The target is a C1q domain-containing protein from an unclassified Picosynechococcus.

Target sequence, possibly a single domain of the protein: MLRGLIKPDGTIYSGSGFTSRKISTGLYEITFSTRFADHPAVIATQDFPNTVNSSGGDTRDNAVVVDISQRKCRIKCGGGSGSASDRYFSFLAIGLR

Starting minibinder: SALHQKGNYRLNYSSTEREPVAEVETDYYRLRLYAERIAPLVFEFEAVAVSKKSGEVIVERFEEDFSHQ

Co-folded model of the target and the binder:
């Protein structure tokens, strides 16, 4: 299992076992250090820092898993208009090795 | 098709019964994520993935602290 939190600029806030980069606005690539035996299950969500117990954020914001392979995945973040936007997001990738 | 999935989970979900906060099904795995709040901004997660090929079960536990994000 891999787990990470990624900054809007594509750098890693927390997590290990992968590398991360921003490809373009809102589009991120997570490269696994050890490949999975099959395409892993991937969950991603946008994080709004310091928003727990607040009314902040936009529920239309979303993180979409747009590509998965044994070695990498891509996450696309968007804002309320549906336009690609740089965001904090967290992800989980789990599968056999 | 099965490689693309929309993954979201609710961090504020709370229940006295253990229900998953996220479920994902792909061609290769059925994944369920469970959460328990252990402090006001700290959650204990358990990810349970079942291989569709072999029936093998992967269980991973981790904590997330949202007080410093």
């Amino acid at each position: 299992m891999l787990r990470g939190l990624i900054k809007p600029d594509g750098t890693i806030y927390s997590g290990s076992g992968f590398t991360s980069r921003k490809i373009s606005t809102g589009l991120y690539e997570i490269t696994f250090s050890t490949r999975f035996a099959d395409h892993p299950a991937v969950i991603a969500t946008q994080d709004f820092p310091n928003t727990v117990n607040s009314s902040g954020g936009d529920t239309r914001d979303n993180a979409v898993v747009v590509d998965i392979s044994q070695r990498k995945c891509r996450i696309k973040c968007g804002g309320g208009s549906g336009s690609a936007s740089d965001r904090y997001f967290s992800f989980l990738a789990i599968g056999l090795r | 098709s099965a490689l693309h999935q929309k993954g979201n989970y609710r961090l504020n979900y709370s229940s006295t019964e253990r229900e998953p906060v996220a479920e994902v099904e792909t061609d290769y795995y059925r994944l369920r994520l469970y959460a328990e709040r252990i402090a006001p901004l700290v959650f204990e997660f358990e990810a349970v993935a079942v291989s569709k090929k072999s029936g093998e079960v992967i269980v991973e536990r981790f904590e997330e602290d949202f007080s410093h994000q």

All the structures and binding outcomes here are computed predictions, with no measured affinity behind them.

## Trial 1: G7V

We begin with G7V, at a binder loop glycine that has no regular contact with the target. Predicted binding is essentially unchanged, so we keep the starting design as the parent sequence. Valine finds no consistent partner either, although the pose moves and the binder's Ser1 now meets target Asp47.

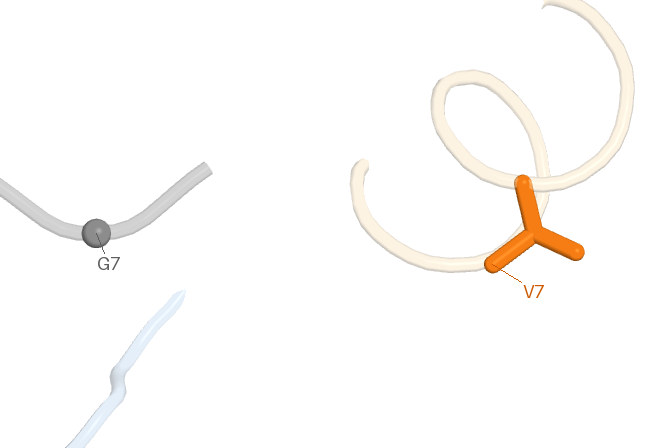
G7V, with no target residue close enough to draw; close-ups show the old side chain in gray, the new in orange and target residues in blue. The close-ups each come from a single predicted structure, whose polar contacts are dashed; the discussion ignores those that don't recur across predictions.

## Trial 2: F62Y

Phe62, on the binder's fifth strand, lies against target Met1 and Arg3, and F62Y adds a hydroxyl to its ring. The variant is predicted to bind better and becomes the parent sequence. Tyrosine keeps the same partners. A polar-tipped ring may suit the neighborhood of an arginine, but no new contact accounts for the gain.

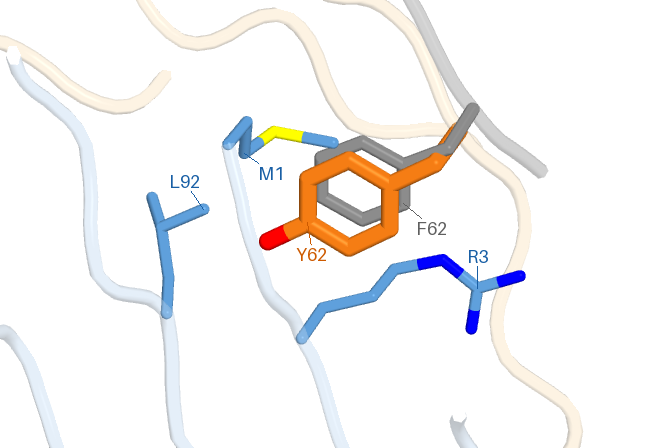
F62Y with target Met1, Arg3 and Leu92.

## Trial 3: H68F

Next is H68F, in the binder's tail. The histidine rests against target Leu5, Tyr13, Pro49 and Tyr88, and hydrogen-bonds to Asp47 and, through its backbone, to Asn50. The substitution outperforms in silico, and we carry it forward.

Phenylalanine gives up those hydrogen bonds, keeps the packing partners and also leans on Asp47. This largely nonpolar, aromatic patch probably prefers a more hydrophobic ring. Other changes may contribute: binder Gln5 and Asn8 gain backbone hydrogen bonds with target Val65 and Ala44, respectively, and Asn8 bonds to target Asn62, while binder Leu31 and Leu33 leave target Ile43.

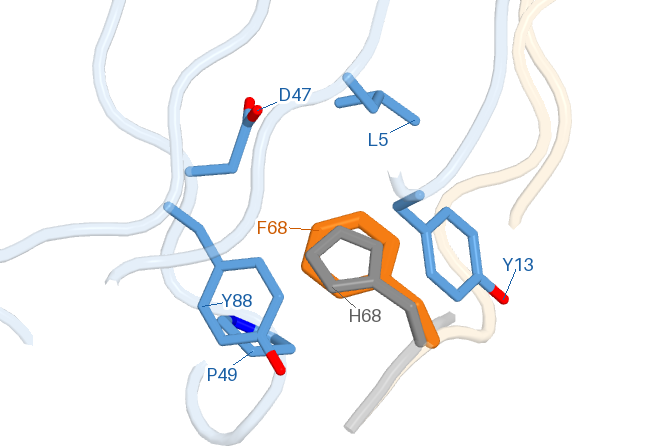
H68F with target Leu5, Tyr13, Asp47, Pro49 and Tyr88.

## Trial 4: F66K

The binder's Phe66, also in the tail, sits against target Asp47, and F66K puts a positive charge there. The variant is predicted to bind much worse and is dropped. It has no reliable docked structure, so we can only infer that the ring supplies packing that a flexible, charged chain cannot replace.

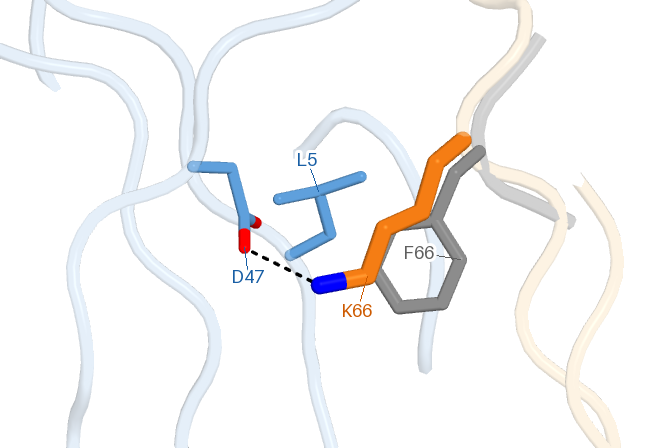
F66K with target Leu5 and Asp47.

## Trial 5: E63L

E63L replaces a glutamate on the binder's fifth strand that only grazes target Arg3. The substitution is predicted to be harmless but brings no gain, and the parent sequence stands. Leucine stays just as peripheral, which suggests that the negative charge contributes little here.

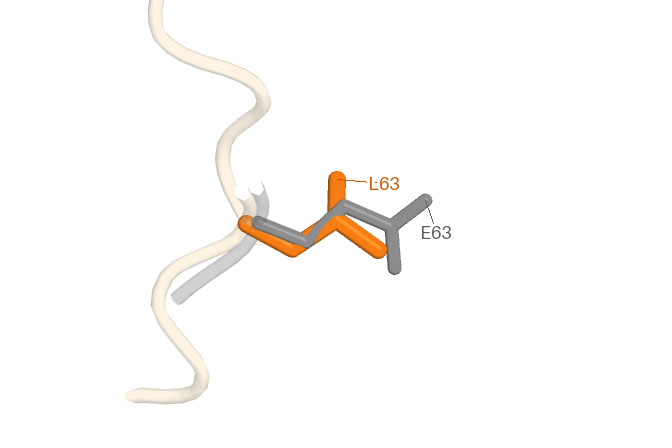
E63L, with no target residue close enough to draw.

## Trial 6: Q5D

Gln5, on the binder's first strand, touches target Val65 and shares a backbone hydrogen bond with it. With Q5D, the design is level with the parent sequence by the score, and we keep glutamine. Aspartate has no lasting target contact, while binder Tyr29 gains packing against target Leu96. The link to Val65 appears dispensable.

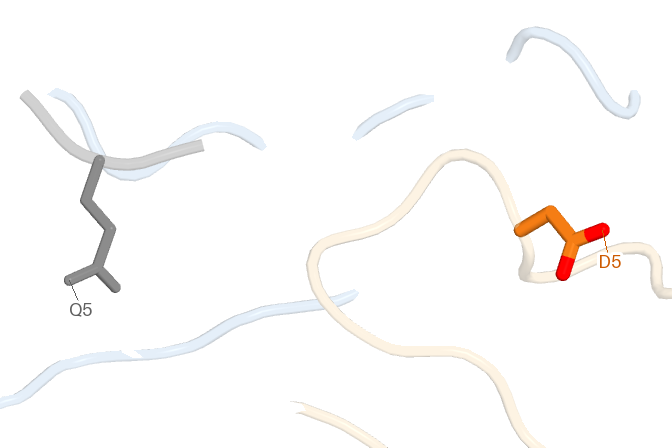
Q5D, with no target residue near enough to appear.

## Trial 7: A47I

A47I enlarges an alanine on the binder's fourth strand that just reaches target Leu92 and Ile94. The result is a far poorer predicted binder, which we discard. No dependable pose emerges. Although the neighbors are hydrophobic, there may be too little room for a branched side chain, either against the target or within the binder itself.

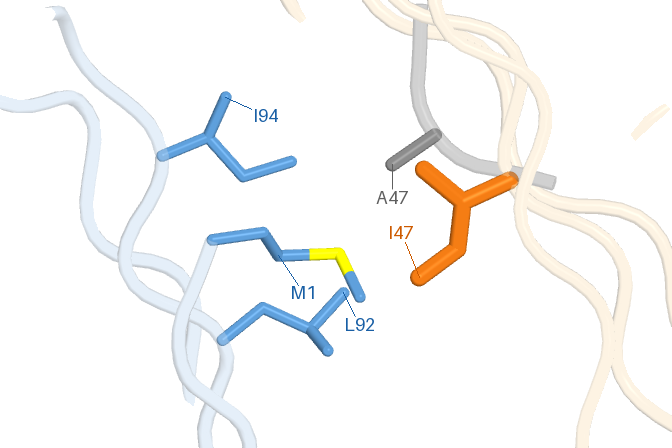
A47I with target Met1, Leu92 and Ile94.

## Trial 8: Y28D and Y62M

Here Y28D changes a binder loop tyrosine lying on target Asp38 and His39, while Y62M changes the ring now touching target Met1, Arg3 and Leu92. Together they underperform badly in silico, and neither is kept. The binder cannot be placed with confidence. Aspartate might repel Asp38, and methionine might cover its patch less well than a ring, but we cannot separate the effects.

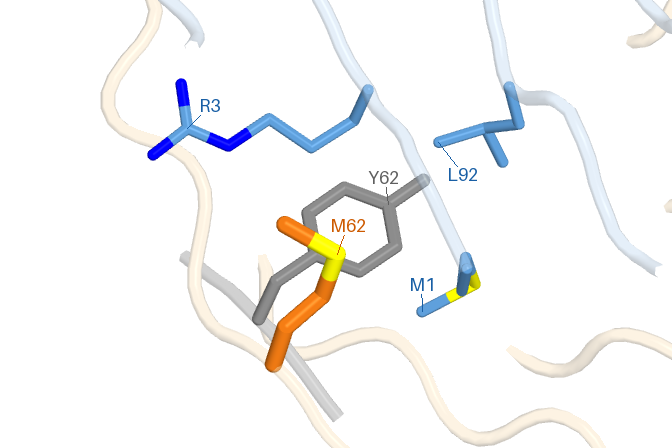
Y62M with target Met1, Arg3 and Leu92.

## Trial 9: Y28W and E64M

Y28W enlarges the same ring beside target Asp38 and His39. It comes with E64M, which replaces a fifth-strand binder glutamate that forms a salt bridge with target Arg3. The pair is predicted to be very harmful, so the parent sequence stays. The docking is unreliable. Methionine cannot make the salt bridge and tryptophan may be too bulky, and either could be responsible.

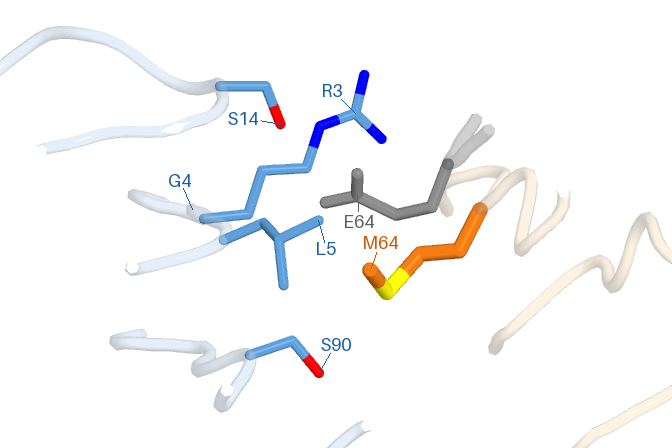
E64M with target Arg3, Gly4, Leu5, Ser14 and Ser90.

## Trial 10: A2D

Near the binder's N-terminus, Ala2 brushes target Val66, Asp67 and Ile68. A2D is predicted to bind about equally well and is not adopted. Aspartate makes only glancing contact with target His39 and Ile68. The backbone bonds from binder Gln5 and Asn8 to target Val65 and Ala44 disappear at no evident cost, suggesting that this end is loosely held.

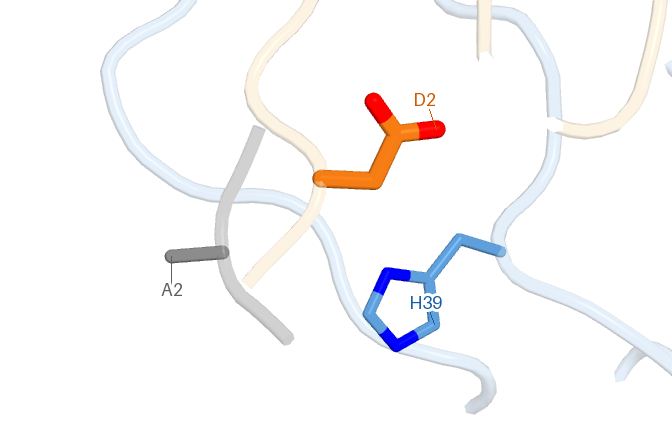
A2D with target His39.

## Trial 11: L33E and F66Y

L33E puts a charge on the binder's third strand, where leucine lightly touches target Leu92, and F66Y adds a hydroxyl to the ring against target Asp47. The combination is far inferior by the score and is set aside. It yields no trustworthy pose. A glutamate in nonpolar surroundings is a plausible cause, but this pairing cannot tell us whether tyrosine alone would be tolerated.

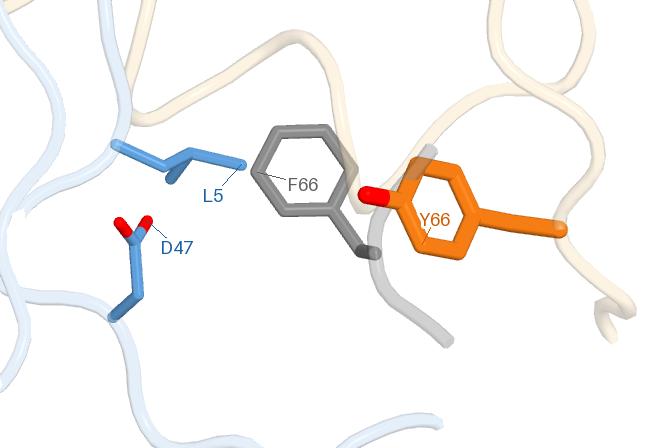
F66Y with target Leu5 and Asp47.

## Trial 12: L41M

The binder's Leu41 reaches from a loop to target Val52. L41M is predicted to be neutral, and leucine stays. Methionine makes the same contact, so either nonpolar chain seems adequate. Elsewhere, binder Glu64 gains contact with target Leu5, while binder Tyr62 leaves target Leu92 and binder Asn8 loses its backbone bond to target Ala44.

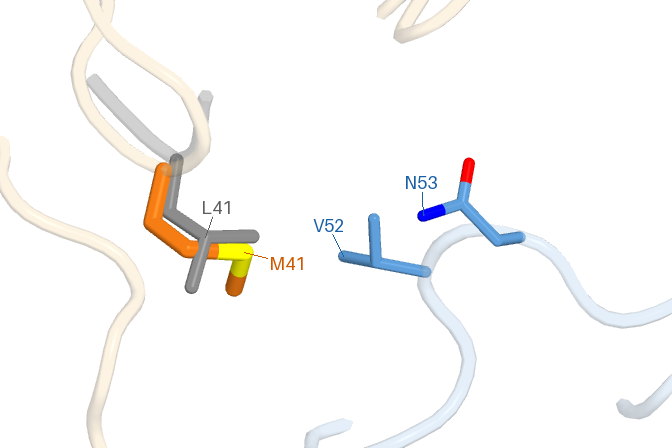
L41M with target Val52 and Asn53.

## Trial 13: E63Q

E63Q turns the binder glutamate at the fringe of target Arg3 into its neutral amide. The variant performs on a par with the parent sequence in silico and is not carried forward. Glutamine also just skims Arg3. With acidic, nonpolar and amide side chains all comparable, this position seems to matter little.

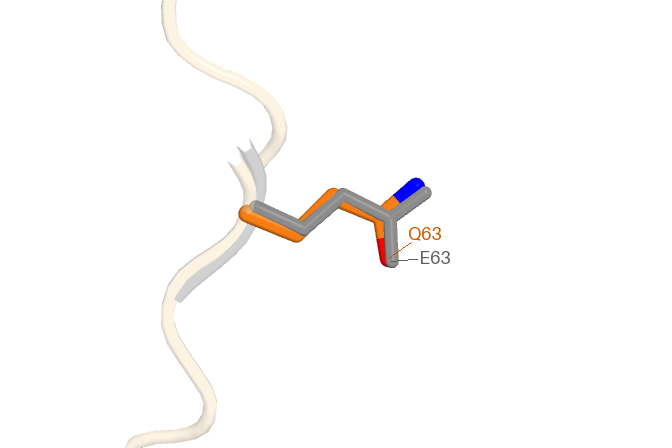
E63Q, with no target residue close enough to draw.

## Trial 14: Q69L

The binder's C-terminal Gln69 hydrogen-bonds through its backbone to target Tyr88. With Q69L, the design is predicted to bind worse, so we retain glutamine. Leucine packs against target Asp47 and Tyr88, but the hydrogen bond is gone, as are those from binder Gln5 and Asn8 to target Val65, Ala44 and Asn62. Binder Leu33 regains target Ile43. Perhaps a polar residue better suits a chain end so near an aspartate.

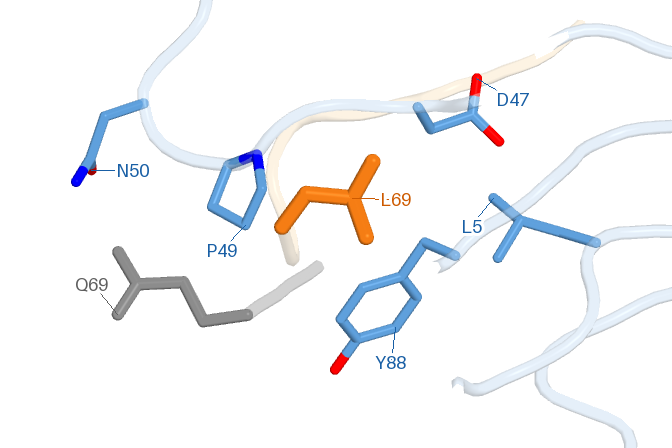
Q69L with target Leu5, Asp47, Pro49, Asn50 and Tyr88.

## Trial 15: S51G

S51G removes the side chain of a fourth-strand binder serine that has marginal contact with target Leu96. The substitution is predicted to be strongly harmful and is rejected. The model settles on no convincing complex. So faint a contact hardly explains this; glycine, which is flexible and poorly suited to strands, may instead loosen the binder's sheet.

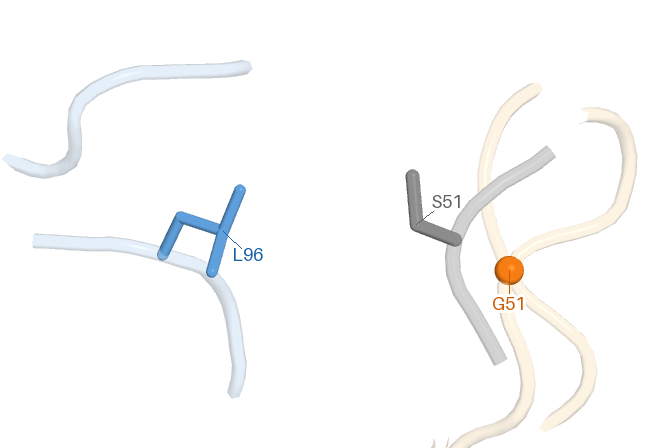
S51G with target Leu96.

## Trial 16: L3N

On the binder's first strand, Leu3 skirts the target from Val65 to Ile68. L3N makes neither a better nor a poorer predicted binder, and the parent sequence is unchanged. Asparagine has no persistent target contact, so the leucine's light touch was probably worth little.

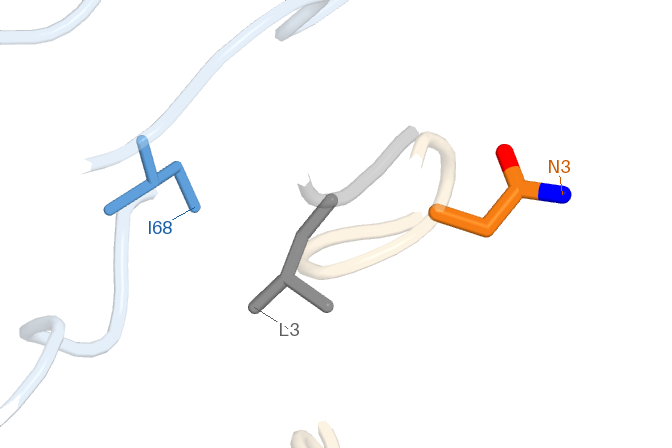
L3N with target Ile68.

## Trial 17: Y13L and Y28N

Y13L replaces the binder loop tyrosine that rests on target Val52, and Y28N replaces the one on target Asp38 and His39. This pair is superior by the score, and both substitutions enter the parent sequence.

Leu13 has no regular target contact, whereas Asn28 stays against Asp38 and hydrogen-bonds to the backbone of His39. A small, neutral amide plausibly suits this polar loop. The pose also moves: binder His4 packs against target Phe48 and pairs with its backbone, binder Gln5 trades target Val65 for Thr45, and binder Asn8 leaves target Asn62. We cannot assign the gain to either substitution alone.

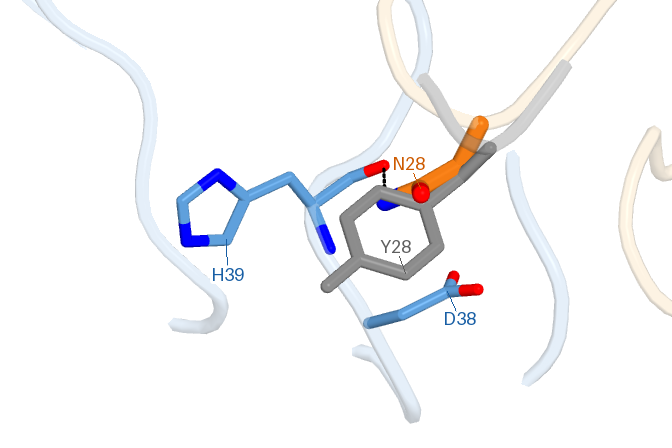
Y28N with target Asp38 and His39.

## Trial 18: F66K

We return to F66K in the new parent sequence, where the binder's Phe66 touches target Leu5 as well as Asp47. The variant underperforms by a wide margin in silico and is dropped.

This time there is a pose, and lysine does form a salt bridge with Asp47. But it loses Leu5, and the binder shifts, bringing its Glu64 near the like charge of target Asp47 and pulling its His4 and Gln5 off target Phe48 and Thr45. Binder Leu31 and Leu41 gain contacts with target Leu92 and Val52. Taken with trial 4, this suggests that the ring's packing is worth more than a charge pair.

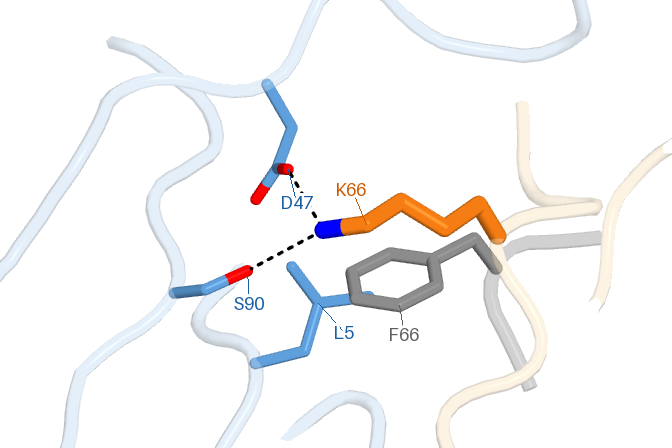
F66K with target Leu5, Asp47 and Ser90.

## What the predictions favor

The best design is the one from trial 17. It carries Y13L, Y28N, F62Y and H68F, has a confidently modelled interface, and is predicted to bind far better than the starting design.

Final sequence: SALHQKGNYRLNLSSTEREPVAEVETDNYRLRLYAERIAPLVFEFEAVAVSKKSGEVIVERYEEDFSFQ

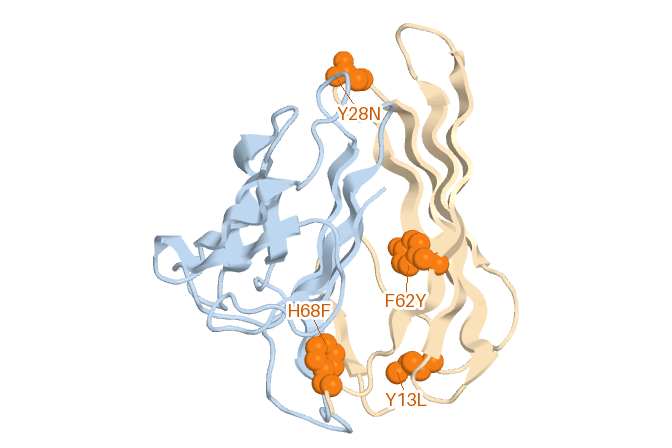
The final complex, with the target in pale blue, the binder in pale orange and the side chains that differ from the start as orange spheres.

The predictions favor aromatic rings toward the binder's C-terminus: tyrosine at 62 against target Met1, Arg3 and Leu92, phenylalanine at 66 against Leu5 and Asp47, and phenylalanine at 68 among Leu5, Tyr13, Asp47, Pro49 and Tyr88. Binder Glu64 supplies a salt bridge to target Arg3, and Asn28 a hydrogen bond to the backbone of target His39, though neither position was changed alone.

The modelled interface also rests on positions never varied. Binder Val24, Tyr29, Leu31, Ala49 and Ile58 cover the largely nonpolar surface of target Ala41, Ile43, Ile94 and Leu96, while binder His4, Lys6 and Asn8 make backbone hydrogen bonds along the target strand from Ala44 to Phe48.

In the binder, the predictions argue against lysine at 66, isoleucine in place of the small Ala47, glycine at 51 and, less strongly, leucine at 69. Positions 41 and 63 accept the alternatives tried, as do 2, 3, 5 and 7, though those N-terminal substitutions preceded the final pose. Above all, this target appears to want well-fitted nonpolar and aromatic packing, with polar contacts that leave that packing intact.